Q: What chemical problem does this site on a glycosyl transferase family protein pose?

A: It mixes many arginines and lysines with aromatic and aliphatic patches and some acidic residues, so a binder must reconcile charge with nonpolar packing. All structures and outcomes here are computed, without experimental confirmation.

Q: These are the sequences.

Target: MTAAREPLSVVVTSFNSAATLDACLRGVRWADEIVVLDSGSTDATTAIAAHYGARVHVQPFAGYSAQKQAAIDLASHRWVLLLDSDESLDEAAAAPLQQALRAPTHVAYQLWRREWQFWRWQSGRARLNHYVRLFDRQHARMSGHAVHEEVCVDGSVGVLDVTIDHHGERDIAGRVAKADRYSSLQLGDLARRRVRWLHLRMVAYPTVAFLRFYLLRGHWRSGWAGFIAARIHAFYAFLKYAKLYESRRQRPNQ

Starting 64-residue minibinder: MRYDIFRQYGYSPLDLIFDPDDPEARRVLEEFMRQYPDPEDFLRNMLLAWIDGKADDPFAYSSQ

Modelled complex:
Amino acid sequence: MTAAREPLSVVVTSFNSAATLDACLRGVRWADEIVVLDSGSTDATTAIAAHYGARVHVQPFAGYSAQKQAAIDLASHRWVLLLDSDESLDEAAAAPLQQALRAPTHVAYQLWRREWQFWRWQSGRARLNHYVRLFDRQHARMSGHAVHEEVCVDGSVGVLDVTIDHHGERDIAGRVAKADRYSSLQLGDLARRRVRWLHLRMVAYPTVAFLRFYLLRGHWRSGWAGFIAARIHAFYAFLKYAKLYESRRQRPNQ
Amino acid sequence: MRYDIFRQYGYSPLDLIFDPDDPEARRVLEEFMRQYPDPEDFLRNMLLAWIDGKADDPFAYSSQ
């Protein structure tokens, strides 16, 4: 009980997160503070946050990077754990997080993240994504880029053996819908670039993406769910270049 | 600390192979070469950047 650990602020950004926020906050109720920065939810999101004793603030969405930085700035403590409102930590995560806070050897720590894949979690033996999520905010801040937000660290970064559960798309239809939406969003950037060999890209990039995710990233370790997930990654790669090809055909001087 | 220059510029390592005439792709390549001046280290880190890259993974980021 007298072991001195650094106090922890958990910061979460939210918007209409009633389906996932309970699981998100349940795993971190041991923290010294929970801050929820809400973008104007119309569901039970803020009521759920209040149930966990969170400090709830509301501000209009200013972009992923800016919103997360604003949440970090609201923290009372130096050490911050940054979570998305659709992420959760198992009860077992408390011990290694608290141990790191008793004697921090780095100014920031990466955690692993496994994805929900339709009817099961991604295998922990796959080559998972990792993200800086636990950090001393005196040495870390959001990147400021409008696209692909990340935590930039000035100092050494460690890795904790802690895995975040990402409650992303619930099913195959949702994952395909996201692939469709994001391939369209990327089209503006792709159309402004000199992208060559579109027929080759439509044929080769989906195959390369499948092999990358299924074999090299280890989705095969997640069984048939991993196979389907890798096929959807391949489909995203296909859609990107198929839509660019379509766009060039619809503009006569392209 | 090393930057994920592919995420910063929105490119994948494959784009450097197929878009050599793109001035922005060339700048990304030049910056990567500066980060990894040893040829063996360059190739190894290019491969890892492709395998682990998030820039071309729509499921790696937050949704809204």

Each mutant edits the incumbent, the best binder so far, and replaces it only by beating it. How does predicted binding shift, if at all, with Asp56Asn+Pro58Met+Gln64Val?

A: Downward. In the binder's tail, Asn56 gains a hydrogen bond to target Lys240, but Met58 trades target Tyr182 for Arg175 and Ala179, and Val64 loses its hold on target Phe61 and Tyr64. The lost aromatic packing may outweigh the gains.

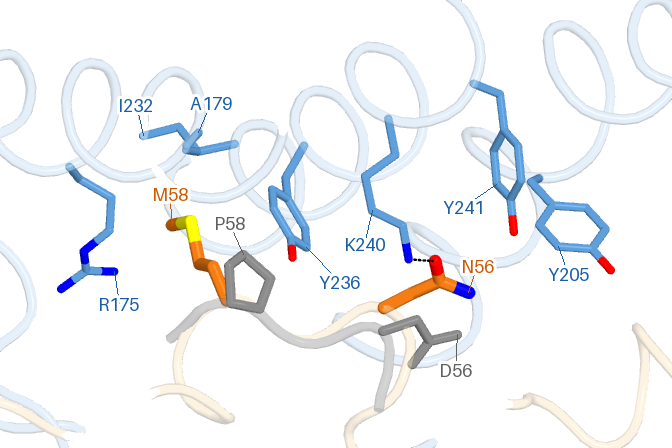
Pro58Met and Asp56Asn near target Arg175, Tyr236 and Lys240, with old side chains gray, new ones orange and target residues blue. Here and below, any dashes link polar atoms that lie close in one sampled model; the text counts only contacts that most of the models share.

Q: Does Arg7Lys+Gln8Ser+Trp50Tyr give better predicted affinity?

A: No, far poorer, with no reliable pose. In the incumbent, Arg7 in helix 1 pairs with target Glu150, and Trp50 in helix 4 rests on target Val208, Arg212 and Leu216. No single edit can be blamed.

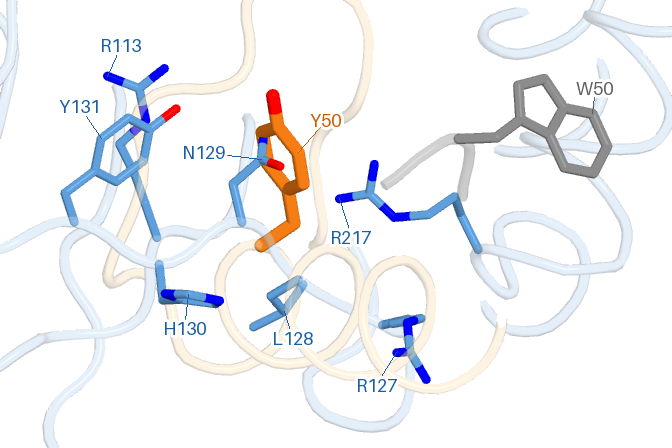
Trp50Tyr overlaid on the earlier pose, near target Arg127, Tyr131 and Arg217.

Q: True or false: Phe18Leu+Trp50Phe is expected to outperform the incumbent.

A: True, and both edits are kept. Leu18 in helix 2 retains target Trp197 and Tyr205 and adds Arg201. Phe50 retains only target Val208, which binder Leu14 now also reaches. Smaller hydrophobic groups may let the helices settle better.

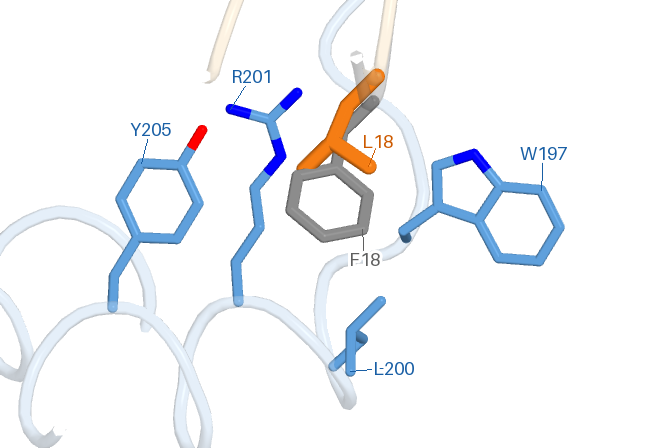
Phe18Leu among target Trp197, Leu200, Arg201 and Tyr205.

Q: Is the modelled binding worse after Leu14Val+Asp52Pro?

A: Yes, much worse, and the pose is uncertain. Leu14 in helix 2 normally lies against target Tyr205 and Val208, while Asp52 in helix 4 pairs with target Arg127. Valine has less reach, and proline removes the charge and may distort the helix.

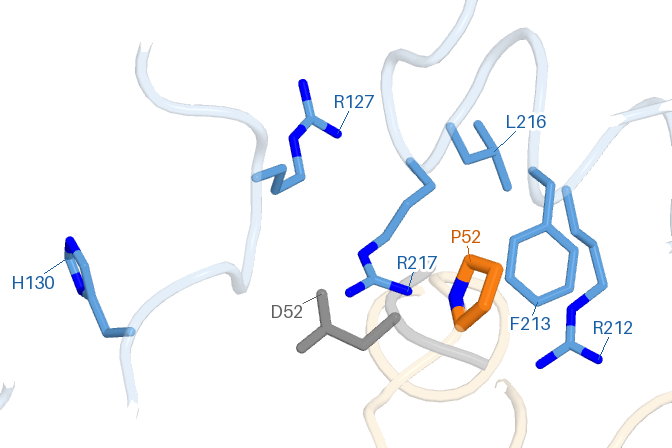
Asp52Pro near target Arg127, His130 and Arg217.

Q: True or false: Phe50Trp+Phe59Leu is predicted to bind less tightly.

A: True. Trp50 recovers target Arg212 and Leu216, but Leu59 in the tail loses target Ala179 and Ile232, despite new backbone hydrogen bonds. Either the bulk at 50 or the altered packing at 59 could be responsible.

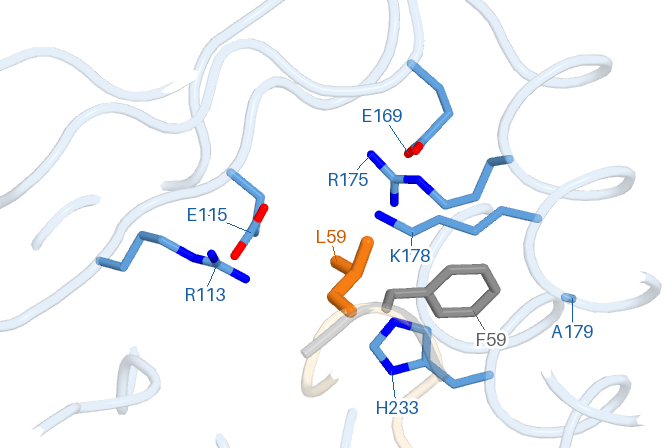
Phe59Leu near target Glu115, Arg175, Ala179 and His233.

Q: Which way does Tyr3Phe+Leu48Ile+Asp52Tyr move predicted binding?

A: Down. Near the binder's N terminus, Phe3 loses target Cys152, while position 48 in helix 4 hardly meets the target either way. Tyr52 lies against target Arg127 and Arg217 but cannot form aspartate's salt bridge, a plausible cost.

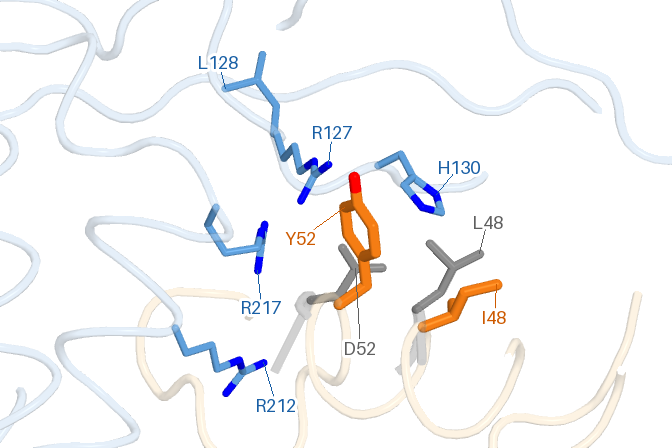
Asp52Tyr and Leu48Ile near target Arg127 and Arg217.

Q: Does Asp4Tyr+Ile51Asp+Tyr61Phe improve computed affinity?

A: No, it falls sharply, leaving no trustworthy pose. The edits remove a loop charge close to the like-charged target Glu150, make a helix 4 contact with target Arg217 acidic, and strip a hydroxyl from the loosely engaged tail residue 61. Losing hydrophobic Ile51 is one suspect.

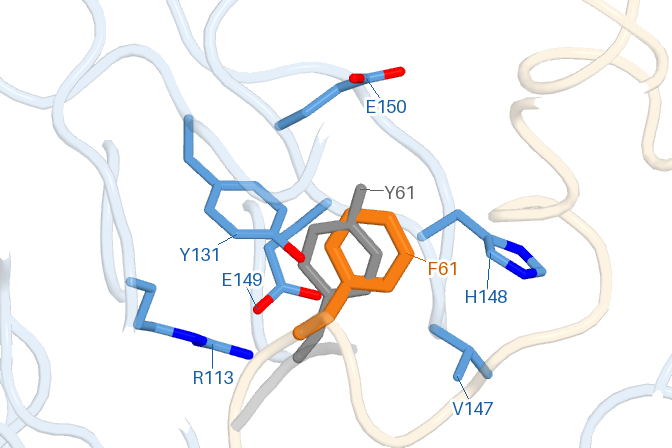
Tyr61Phe near target Arg113, His148 and Glu149.

Q: True or false: Gln8Thr+Ser12Ala+Gln64Asn would beat the incumbent in the predictions.

A: False, they roughly tie, so the incumbent stays. Thr8 in helix 1 preserves contact with target His145, loop position 12 has little to lose, and terminal Asn64 drops a backbone hydrogen bond to target Tyr64.

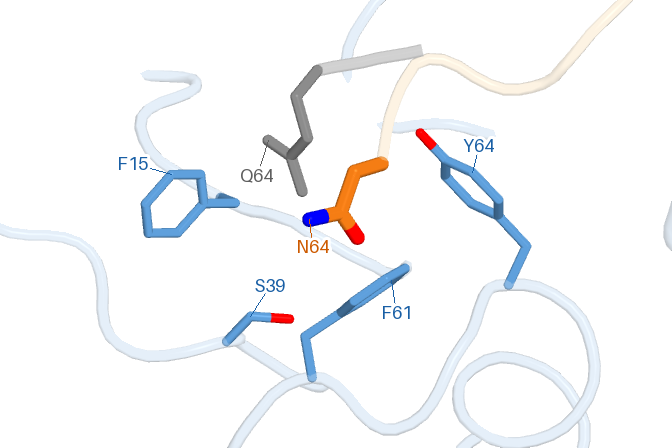
Gln64Asn near target Phe15, Phe61 and Tyr64, with the old binder overlaid on the new pose.

Q: Is Asp21Glu+Pro23Ala+Phe50Val expected to be a worse binder?

A: Yes, by a wide margin. Loop residue Glu21 gains a salt bridge to target Arg196, and position 23 in helix 3 still only grazes the target. Val50 loses target Val208, suggesting that valine is too short here.

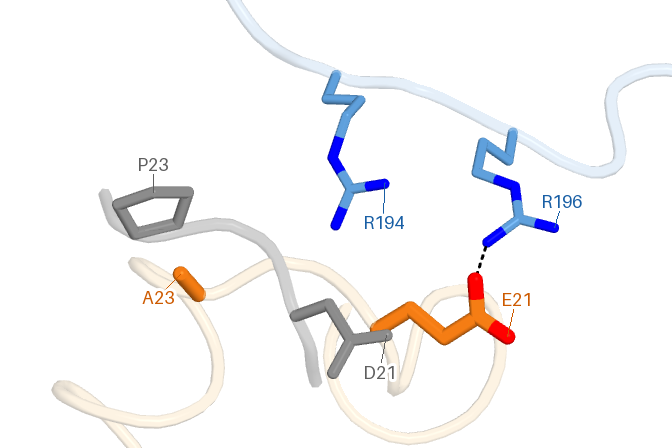
Asp21Glu and Pro23Ala beside target Arg194 and Arg196.

Q: True or false: Tyr11Gly+Leu18Gln+Phe59Leu loosens predicted binding.

A: True. Loop residue Gly11 gives up target Arg193, polar Gln18 merely skims the target's Trp197 and Tyr205 patch, and Leu59 loses target Ala179, Ile232 and His233. All three shed packing, so the cost may be shared.

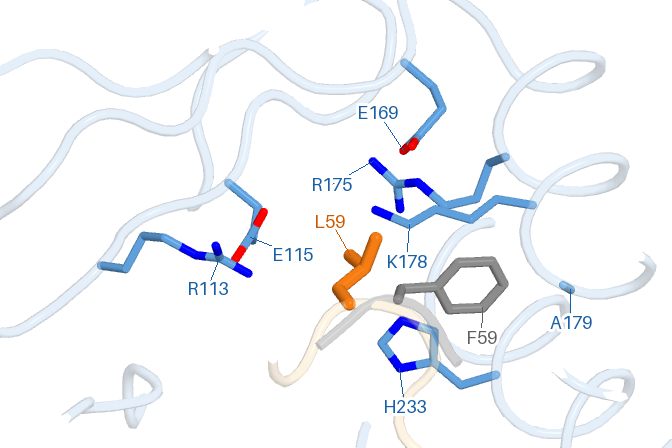
Phe59Leu near target Arg175, Lys178 and His233.

Q: How does modelled binding respond to Asp22Gln+Ile51Asp+Ser62Arg?

A: It drops steeply. Loop residue Gln22 hydrogen-bonds to target Arg194's backbone, and tail residue Arg62 pairs with target Asp86. Asp51 pairs with target Arg127, but binder Asp52 loses that partner. Both Asp51 mutants fare badly, hinting that this position needs a hydrophobic group.

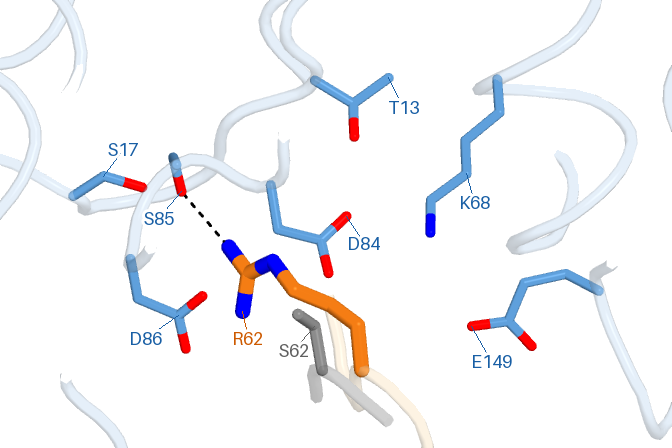
Ser62Arg near target Asp84, Ser85 and Asp86.

Q: Does Leu43Arg+Ile51Leu+Gly53Asp raise predicted affinity?

A: Yes, and all three carry forward. Position 43 in helix 4 makes no lasting target contact. Leu51 extends its packing from target Arg217 to Arg127 and Leu216, while loop residue Asp53 forms a salt bridge with target Arg212. Arginine offers both a nonpolar stem and a charged tip, which may explain the fit.

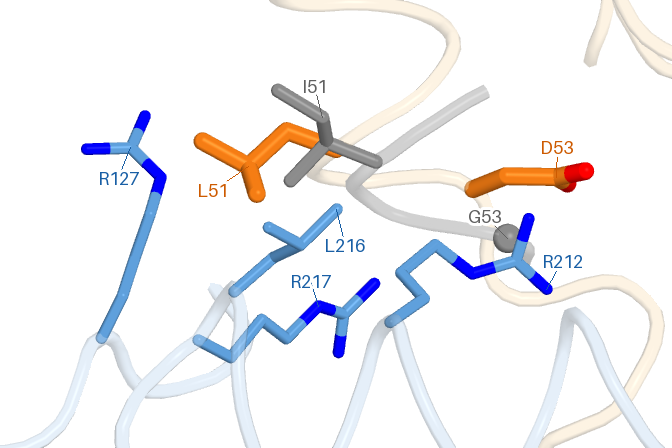
Ile51Leu and Gly53Asp among target Arg127, Arg212, Leu216 and Arg217.

Q: True or false: Arg7Ala+Phe59Met+Ser63Tyr should outperform the incumbent, as modelled.

A: True, and it becomes the incumbent. Ala7 surrenders the salt bridge to target Glu150, and flexible Met59 exchanges target Ile232 and His233 for Gly168 and Glu169. Tail residue Tyr63 replaces a hydrogen bond to target Lys178 with packing against His148, Tyr182, Leu185 and Gln186. That broad contact is a likely contributor, though it is not isolated.

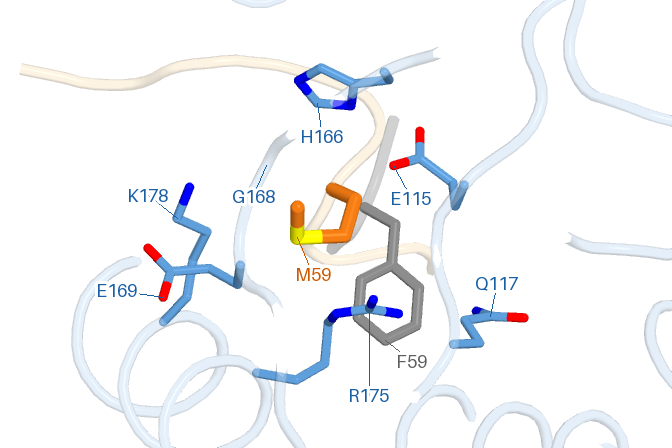
Phe59Met near target Gly168, Glu169 and Arg175.

Q: Is predicted binding worse with Gly10Pro+Leu14Ile+Lys54Ala?

A: Yes, far worse, and the pose moves. Pro10 stiffens a loop beside target Arg193, Ile14 leaves target Tyr205 and Val208 for Leu200, and loop residue Ala54 abandons target Asn129, His130 and Tyr131. Several anchors go at once, obscuring the cause.

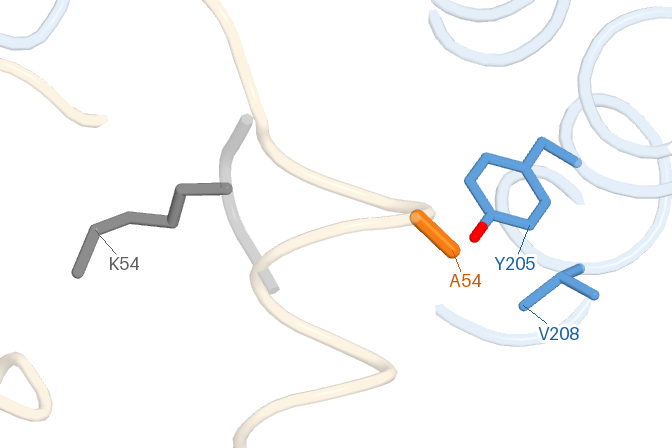
Lys54Ala near target Tyr205 and Val208, with the old binder overlaid on the new pose.

Q: True or false: Leu48Met+Asp57Glu is computed to bind less tightly.

A: False, binding is about equal, and neither edit is kept. Met48, like leucine, only brushes target Arg127. In the tail, Glu57 keeps the hydrogen bond to target Asn129 and loses the one to His233, perhaps offset by a new salt bridge to Arg217.

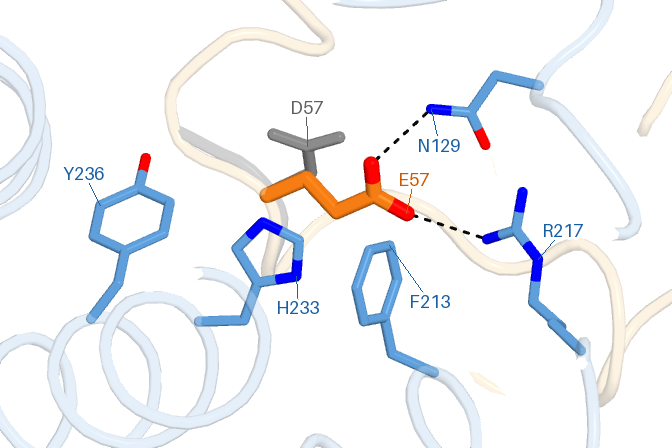
Asp57Glu near target Asn129, Arg217 and His233.

Q: What shift is predicted for Leu51Pro+Asp57Asn?

A: A large one downward, with no dependable pose. Proline probably disrupts helix 4 where Leu51 meets target Arg127, Leu216 and Arg217. Asn57 also removes a charge from the residue bonded to target Asn129 and His233.

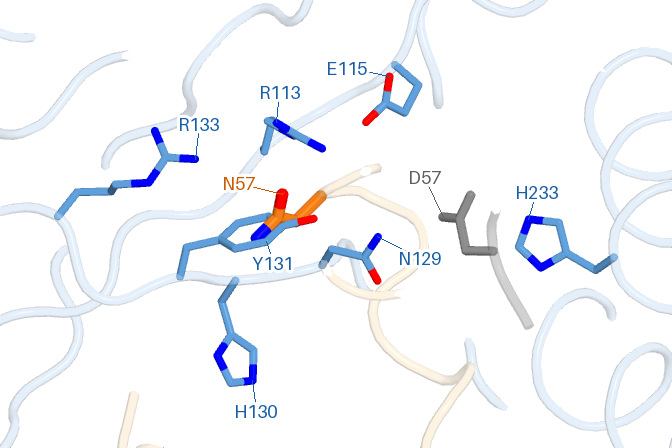
Asp57Asn overlaid on the earlier pose, near target Asn129 and His233.

Q: Which design comes out best?

A: The one carrying Arg7Ala+Phe18Leu+Leu43Arg+Trp50Phe+Ile51Leu+Gly53Asp+Phe59Met+Ser63Tyr. It has a confidently modelled interface and is predicted to bind far better than the start.

Final sequence: MRYDIFAQYGYSPLDLILDPDDPEARRVLEEFMRQYPDPEDFRRNMLLAFLDDKADDPMAYSYQ

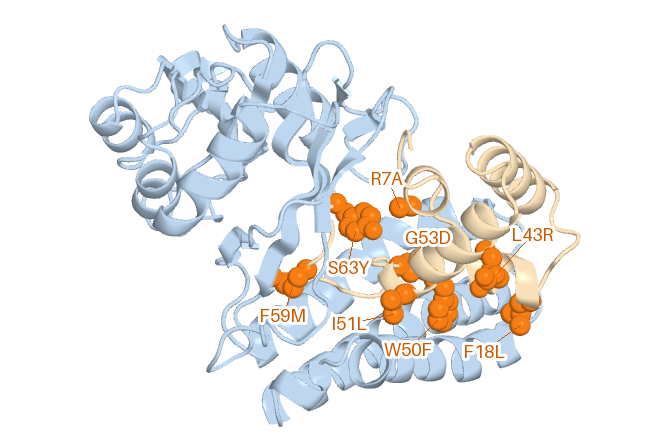
The final complex, with the target pale blue, the binder pale orange and changed side chains as orange spheres.

Q: What does this target want from a binder?

A: The predictions favor hydrophobic anchors flanked by acids. Binder Leu14 and Leu18 cover the target patch around Trp197, Tyr205 and Val208, while Phe50 and Leu51 cover Val208, Leu216 and nearby arginines. Binder aspartates 15, 19, 52 and 56 pair with target Arg201, Arg194, Arg127 and Arg212 respectively, with Asp53 also against Arg212. In the tail, the predictions favor Lys54 against target Tyr131, an acid at 57, Met59 against target Arg175, and an aromatic ring at 63 against target Tyr182.

They disfavor proline at binder positions 51 and 52, aspartate at 51, beta-branched residues at 14, valine at 50, and glutamine at 18. Each appears only alongside other edits, so these warnings are inferences. Even on this charged surface, a new salt bridge does not guarantee better predicted binding.